Substitutions in a nanobody designed against a Micrococcales serine acetyltransferase

The starting design is a 116-residue nanobody (VHH) that sits with all three complementarity-determining regions (CDRs) against helical and loop residues of a serine acetyltransferase sequence from Micrococcales. All structures and binding outcomes described here are predicted by computation, and none is measured. Residues are numbered sequentially along each chain, not by an antibody scheme.

Target sequence: MIRRRAPRPSTGTDSDPTTRLRLDDPGRQGWTLAEGRAHYRELVASDLPRNPYLPWRTTIRVLRAGQVLYRCKGPVAFVLRRIVSVADSVWTRGLMGSEIPTMVWFGPALRLPHAGRGLMIHSTCRIGDGVTIYHHVSLGVRDGRPGPTIGDDVEIGAGAAVLGPIRVGDGGKVGANAVVTKDTEPGRTYVGIPARPLGS

Starting design: QVQLVESGGGLVQPGGRLRLSCAASGFPFSIYKMQWYRQSPGTERELVAAIRSFTGETDYGDSVKGRFTISRDNAKTTVYLEMNSLKPEDTATYYCSAKDGGETYWGRGTQVTVSS

In silico complex, binder last:
Amino acid sequence: MIRRRAPRPSTGTDSDPTTRLRLDDPGRQGWTLAEGRAHYRELVASDLPRNPYLPWRTTIRVLRAGQVLYRCKGPVAFVLRRIVSVADSVWTRGLMGSEIPTMVWFGPALRLPHAGRGLMIHSTCRIGDGVTIYHHVSLGVRDGRPGPTIGDDVEIGAGAAVLGPIRVGDGGKVGANAVVTKDTEPGRTYVGIPARPLGS
Amino acid sequence: QVQLVESGGGLVQPGGRLRLSCAASGFPFSIYKMQWYRQSPGTERELVAAIRSFTGETDYGDSVKGRFTISRDNAKTTVYLEMNSLKPEDTATYYCSAKDGGETYWGRGTQVTVSS
């Protein structure tokens, strides 16, 4: 947290992606393993209905274990983080060819079609609730600035690139192979290179 | 069955304070974003405040920024809205809301009236 006080709008100062803060990490508070296990179970339960195949679920379980353990305290959590780091290296990075950093907090009800194959997600990204991210998506930095904030219920089509400190609006969609470098309006579909609102 | 029950509304003078509560049950409260909306007669519902579970990240409508504070207590499955420096424009029915990726759930609402 940027400061210890009552929550204020956008606890990191404001919600504008160009000034977005990177201070939303609950791990700075240090969960016990029991708390972490409970959170893991609830998060996985929210994800599995949206990820029906075993390989998709494998990526989800590795991701959620990493997210939770990153935020746990104690020597057992330290050891378990190492074990999950190996699973990530073998499955996520090795077999799926993806980089999905555990310090990035993905909201519940995440859907990763094709087991997140080919995903490249920068550690500065923020991902909302109910998001779908198809294979070969890049969520990255631009010109040394932080990666994007993805709103709730967003769907990002295969091969799309969303770059720089921008916000993809809630309920929106990014078309396959689109390149998004500017904020998108909530509920709208953006397509093309450079991405533009569908029907514009 | 999802239930969201708001309380704490009432009549208050301009510049006054109120604290709204929303008791939630019937869904995994601890992992989902919770929201407050409000609606005046003849208008559409507008977002007042939202709070994410694990990150604690909050978002506020422009007209209430700096005056309202959203918080949550996962142990009590309750979300709160502390309203300070109330204005007549804040008069509305306030609704607690939860969204689980596809379904939006609403409470019955609690009336807040700011009048001299």

In the binder's CDR2, F54 lies against target W31, H39, L43 and W105, and T55 against target D24 and W105. In CDR1, S30 hydrogen-bonds to target E42, I31 rests on target E42 and P108, and Y32 meets the same proline. Salt bridges join binder K33 to target D152, binder R52 to target D129 and D152, binder E57 to target R126, and binder K99, in CDR3, to target D153. Binder R52 also lies near the like-charged target R167, and framework residue K65 touches target P9. Each variant is made from and compared with the baseline, the best design so far, which is initially this one.

Binding is evaluated for S30G and Y32D in CDR1 with T58I in CDR2, which together greatly weaken it in the prediction. No reliable pose emerges. Glycine lacks the hydroxyl that bonded to target E42, and aspartate replaces the ring on target P108 with a negative charge near an acidic surface. Binder T58 had no stable contact, and the loss cannot be assigned to any one substitution.

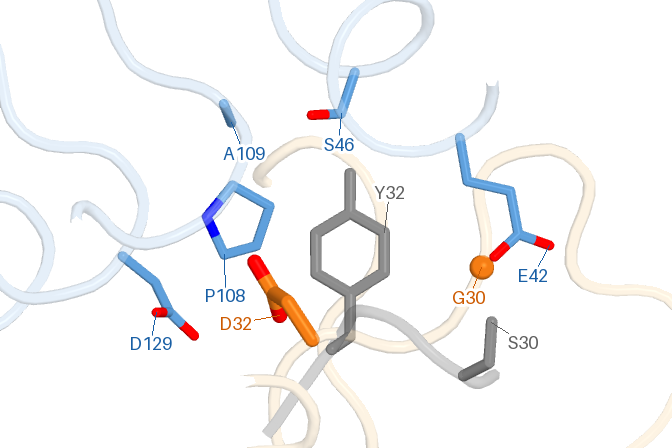
Y32D and S30G are laid onto the earlier design's pose, with old side chains in gray, new ones in orange, and target E42, S46, P108, A109 and D129 in blue. In every panel, a dashed line is a polar contact in that particular model; only those that persist from model to model count as bonds in the text.

The binder bearing S53P in CDR2 is predicted to bind far worse than the baseline. The serine had no consistent partner, yet the variant cannot be placed with confidence. Proline may distort the backbone between binder R52 and F54, both of which engage the target.

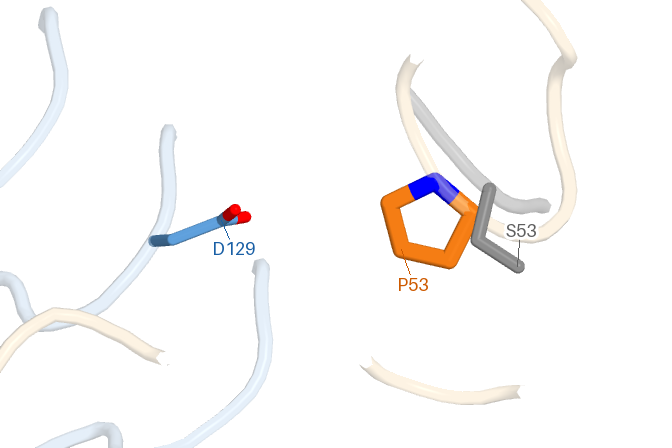
S53P is shown with target D129.

Y32V in CDR1 merits attention because it sharply impairs modelled binding. The tyrosine lay against target P108, and with valine no dependable pose is found. Aromatic rings stack well on proline, and a short, branched side chain may fail to supply that support in this setting.

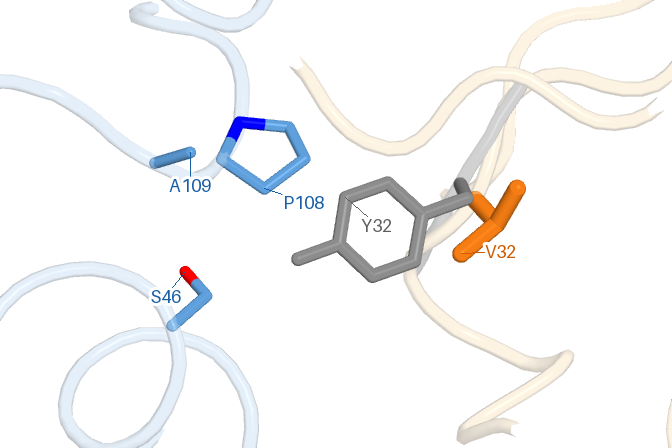
Y32V is shown with target S46, P108 and A109.

If R52K in CDR2 is tested, it is expected to come out behind the baseline. Arginine bridged target D129 and D152, whereas lysine holds only D152; the pose shifts, and binder T55 leaves target W105. Since the charge is unchanged, the likely difference is that arginine's broad guanidinium group spans neighboring carboxylates better than a single amine.

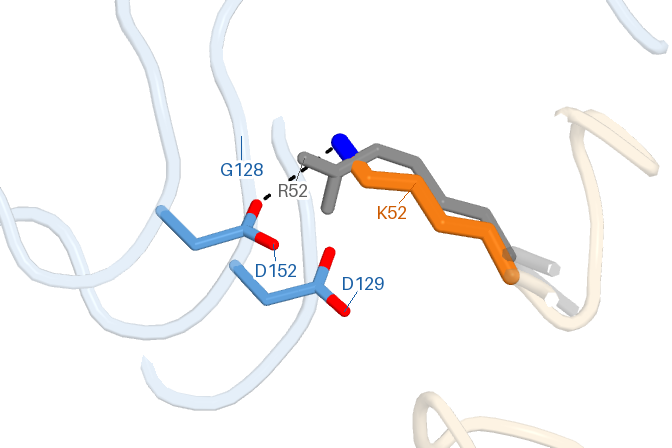
R52K is shown with target G128, D129 and D152.

Binding is evaluated for Y32V, E57Q and K99H, one in each CDR, which together leave it about unchanged in the model. The pose, however, is different. Binder V32 has no lasting contact, Q57 trades the salt bridge to target R126 for packing against target R22, and H99 meets target D153 through a hydrogen bond and packing instead of a salt bridge. The new arrangement may offset the cost of Y32V alone, but it offers no gain and the baseline stays.

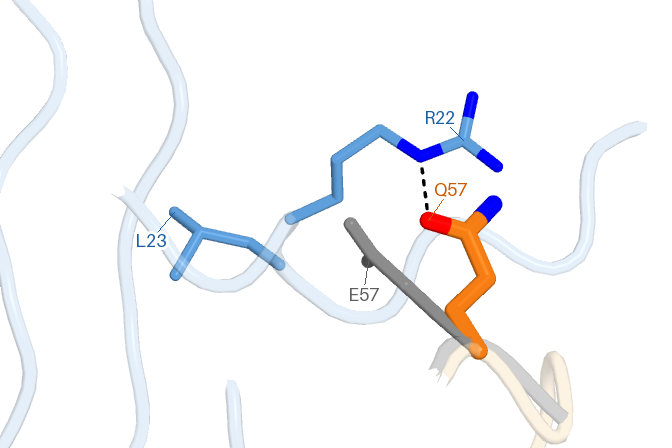
E57Q is shown with target R22 and L23, with the old binder laid onto the new pose.

The binder bearing Y32W in CDR1 with F54S and G56L in CDR2 is computed to bind far worse than the baseline. It has no credible pose. A small, polar serine probably cannot fill the place of phenylalanine among target W31, H39, L43 and W105. A larger ring at target P108, or leucine in place of a flexible glycine with no steady partner, could also contribute.

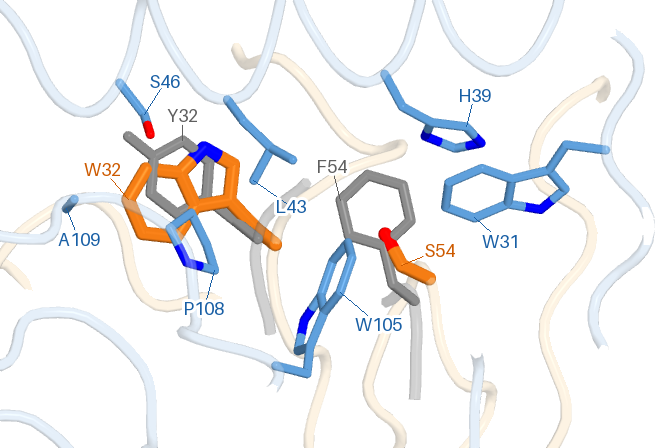
F54S and Y32W are shown with target W31, H39, L43, W105 and P108.

S30I in CDR1 is of interest because it impairs predicted binding. Isoleucine cannot make the serine's hydrogen bond and only grazes target H39 and E42, while a shift in pose takes binder Y32 off target P108. A small hydrogen-bond donor appears to suit the glutamate better than hydrocarbon bulk.

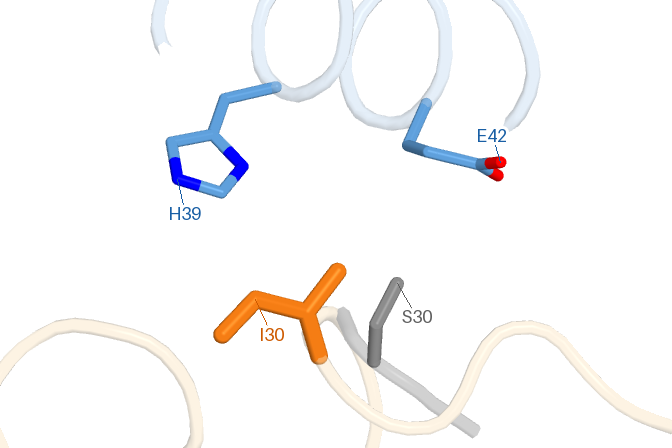
S30I is shown with target H39 and E42.

If I31L and K33Y in CDR1 are tested with T55Y in CDR2, the variant is expected to fall far behind the baseline. Its placement is uncertain. K33Y removes the charge that paired with target D152, T55Y adds bulk where threonine met target D24 and W105, and I31L reshapes the side chain on target E42 and P108. Their separate effects are unresolved.

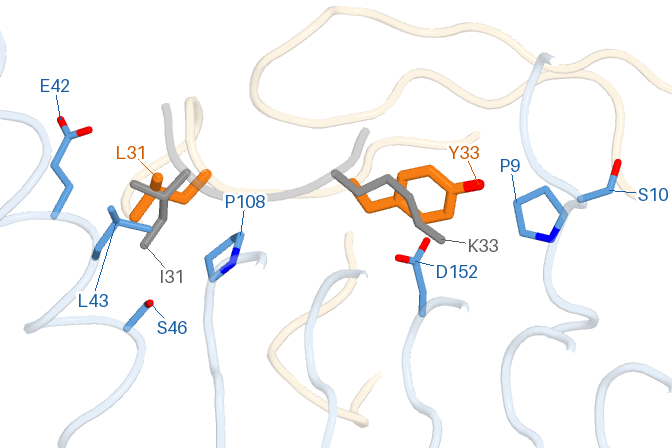
I31L and K33Y are shown with target residues including E42, L43, S46, P108 and D152.

Binding is evaluated for T58P in CDR2, which is predicted to hurt it severely. Neither residue has a stable target contact, but the pose shifts and binder I31 and Y32 both lose target P108. The effect seems indirect, perhaps because proline restricts the backbone and removes an amide hydrogen that could help organize the loop's base.

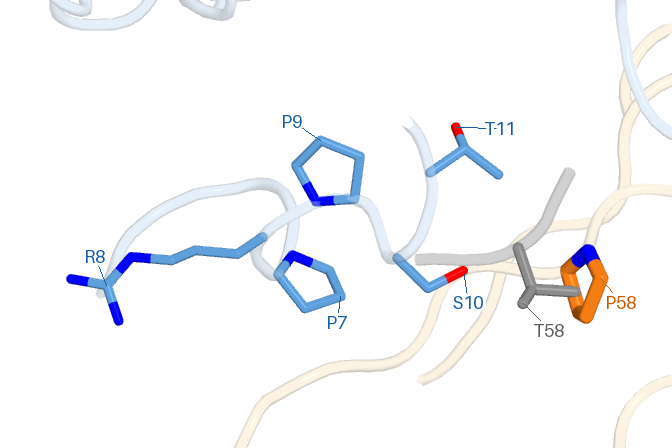
T58P is shown with target P7, R8, P9, S10 and T11.

The binder bearing D100L in CDR3 is predicted to bind better than the baseline. Aspartate had no steady partner, whereas leucine settles against target P108 and A109, and binder Y32 leaves that proline as the pose shifts. The gain plausibly comes from covering a small nonpolar patch and removing a negative charge near target aspartates. D100L is carried forward into the new baseline.

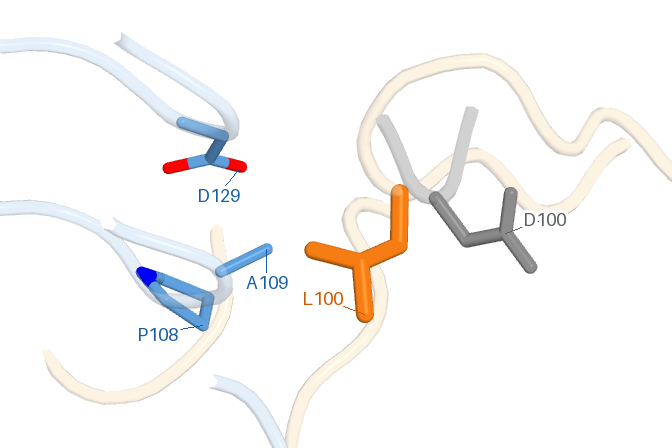
D100L is shown with target P108, A109 and D129.

T55N in CDR2 merits attention because it weakens computed binding. Threonine rested on target W105, and asparagine finds no lasting contact. In the shifted pose, binder S53 gains target P108, but binder S30 loses its hydrogen bond to target E42. Threonine's methyl group may suit the tryptophan ring better than a polar amide does.

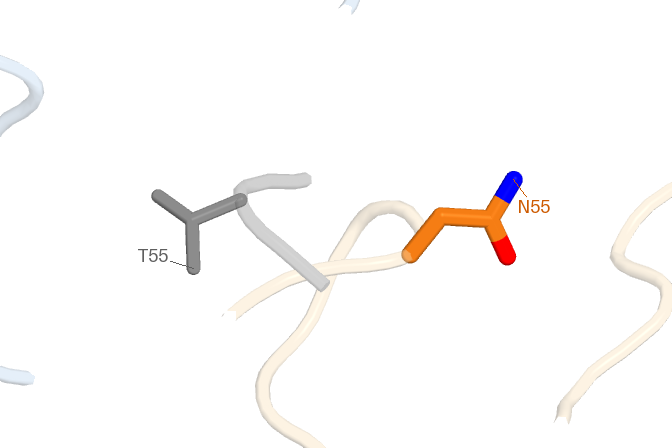
T55N is shown with the old binder laid onto the new pose and no target residue near enough to draw.

If I31L in CDR1 is tested with R52K and S53P in CDR2, the variant is expected to trail the baseline by a wide margin. No trustworthy pose remains. Previously, binder I31 met target E42, R52 bridged target D129 and D152, and S53 brushed target P108. R52K and S53P were each unfavorable alone, so the result says little about I31L.

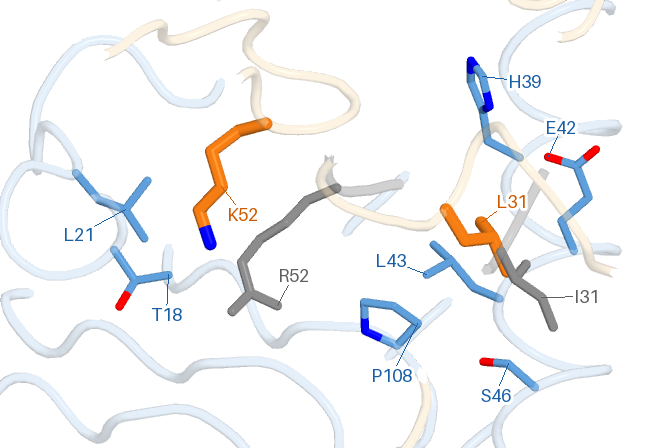
I31L and R52K are shown with target residues including H39, E42, L43, S46 and P108.

Binding is evaluated for P28T, S53P and G101A, one in each CDR, which together reduce it in the prediction. The binder adopts a different pose, in which T28 packs against target E42 where proline had no stable contact. The faint contact at binder position 53 moves from target P108 to D24, and that at position 101 from target G130 and D153 to A109. S53P is a plausible cause, given its effect alone, but is not isolated here.

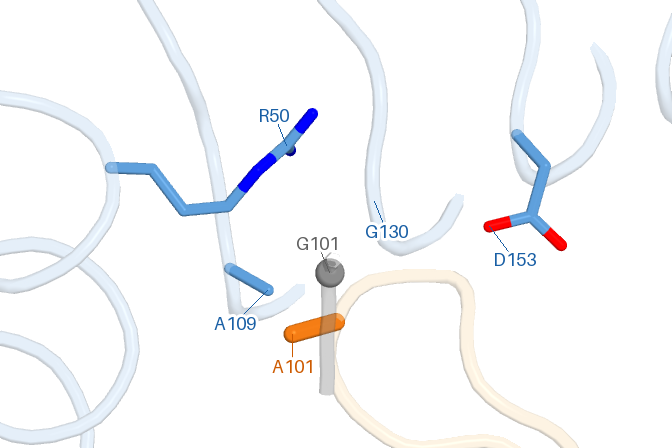
G101A is shown with target R50, A109, G130 and D153.

The binder bearing K99N in CDR3 is modelled as binding less well than the baseline. The salt bridge to target D153 becomes a hydrogen bond, and a shift in pose takes binder L100 off target P108 and A109. Binder P28, I31 and Y32 gain contacts with target E42, L43 and P108, respectively, but these apparently do not compensate. The charge pair may help hold CDR3 in position.

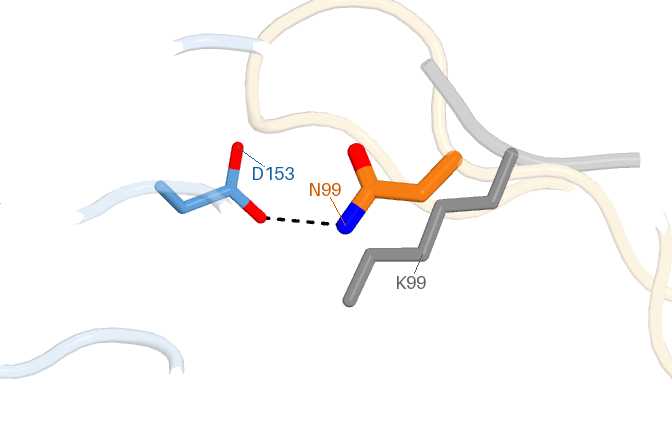
K99N is shown with target D153.

The combination of P28T and I31L in CDR1 with G101A in CDR3 is of interest because it improves predicted binding. Where isoleucine met only target E42, leucine reaches E42, S46 and P108, and binder F54 also gains target P108 as the pose shifts. Binder T28 now skims target E42, while A101 adds a slight touch on target A109 to those on G130 and D153. Leucine's different branching may fit this surface better, although no variant separates it from the other substitutions. All three are carried forward into the baseline.

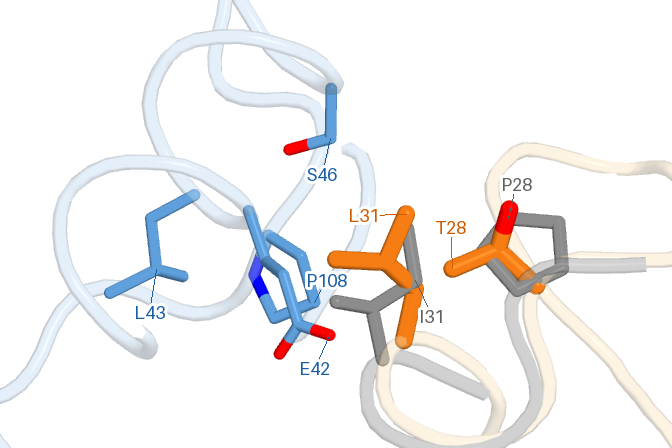
I31L and P28T are shown with target E42, L43, S46 and P108.

If R52Y, F54L and T55S in CDR2 are tested together, they are expected to come out far behind the baseline. The variant has no convincing pose. Tyrosine cannot form the salt bridges to target D129 and D152, leucine lacks the ring that lay against target H39, L43, W105 and P108, and serine offers target W105 less surface than threonine. Any of these losses could contribute.

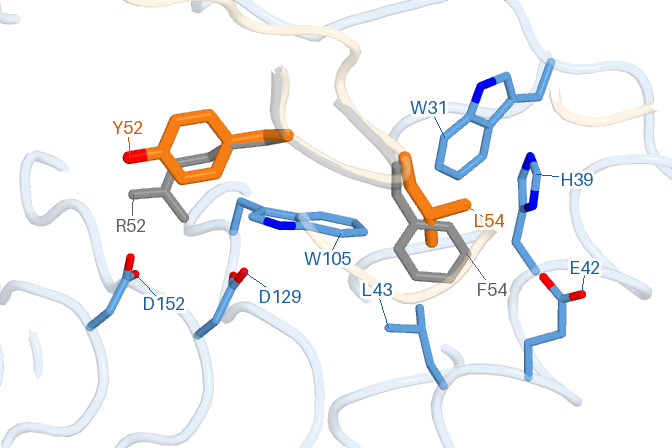
F54L and R52Y are laid onto the earlier design's pose beside target residues including H39, L43, W105, D129 and D152.

Binding is evaluated for the CDR3 reversion L100D, which is computed to hurt it greatly. Packing against target P108 and A109 disappears, and the aspartate only just reaches the like-charged target D153. In the shifted pose, binder R52 loses its salt bridge to target D152 and gains a hydrogen bond to the backbone of target I127. Together with D100L, this suggests that the site prefers a nonpolar side chain to an acidic one.

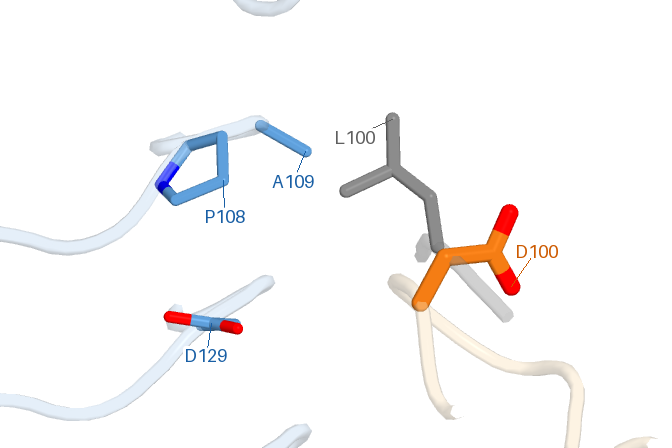
L100D is shown with target P108, A109 and D129.

The binder bearing T55N and E57Y in CDR2 with L100Q in CDR3 is predicted to bind far worse than the baseline. Binder N55 loses target W105, and Y57 replaces the salt bridge to target R126 with packing there and a hydrogen bond to target R167. Binder Q100 merely brushes target S46 and P108, where leucine covered P108 and A109. The shifted pose also parts binder L31 from target S46 and binder F54 from target P108. Reduced nonpolar packing and the lost charge pair may both matter.

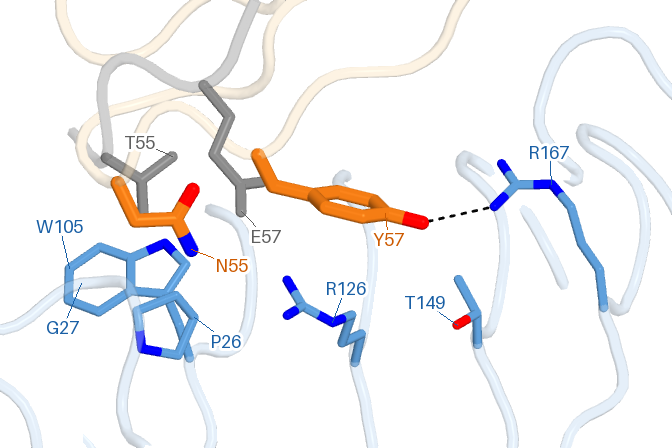
E57Y and T55N are shown with target residues including W105, R126 and R167.

The best design overall carries P28T, I31L, D100L and G101A. It is predicted to bind far better than the starting design, and its interface is modelled with confidence.

Final design: QVQLVESGGGLVQPGGRLRLSCAASGFTFSLYKMQWYRQSPGTERELVAAIRSFTGETDYGDSVKGRFTISRDNAKTTVYLEMNSLKPEDTATYYCSAKLAGETYWGRGTQVTVSS

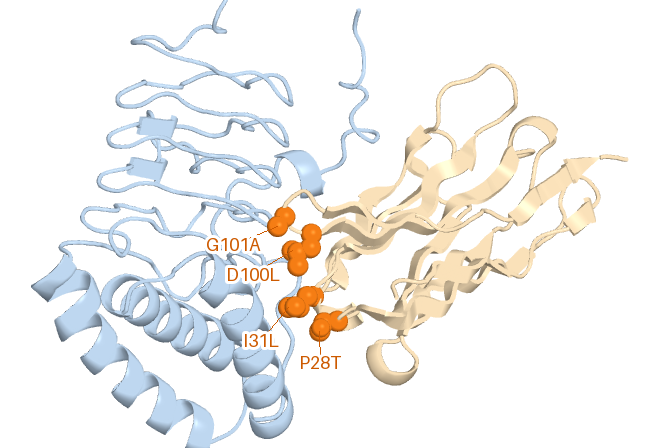
The final complex is shown with the target in pale blue, the binder in pale orange, and side chains that differ from the start as orange spheres.

The predictions favor a binder that combines nonpolar packing with complementary charges. The packing comes from an aromatic F54 against target H39, L43, W105 and P108, a threonine at position 55 against target W105, and a leucine at position 100 on target P108 and A109, the best-supported gain. Leucine at position 31, across target E42, S46 and P108, is favored in the company of binder T28 and A101. Target D129, D152 and D153 call for positive partners, supplied by binder R52, K33 and K99, with arginine preferred to lysine at position 52. Binder E57 pairs with target R126, although a variant without it holds level in another pose. Hydrogen bonds from binder S30 to target E42 and from the backbone of binder G102 to target D153 complete the interface.

The predictions disfavor an acidic residue at binder position 100, asparagine at 55 or 99, isoleucine at 30, and valine introduced alone at 32. Smaller side chains at 54 also fare poorly, though they appear only alongside other substitutions. Proline at binder positions 53 and 58 is best avoided, since even residues with little target contact may shape the loop that carries the main ones.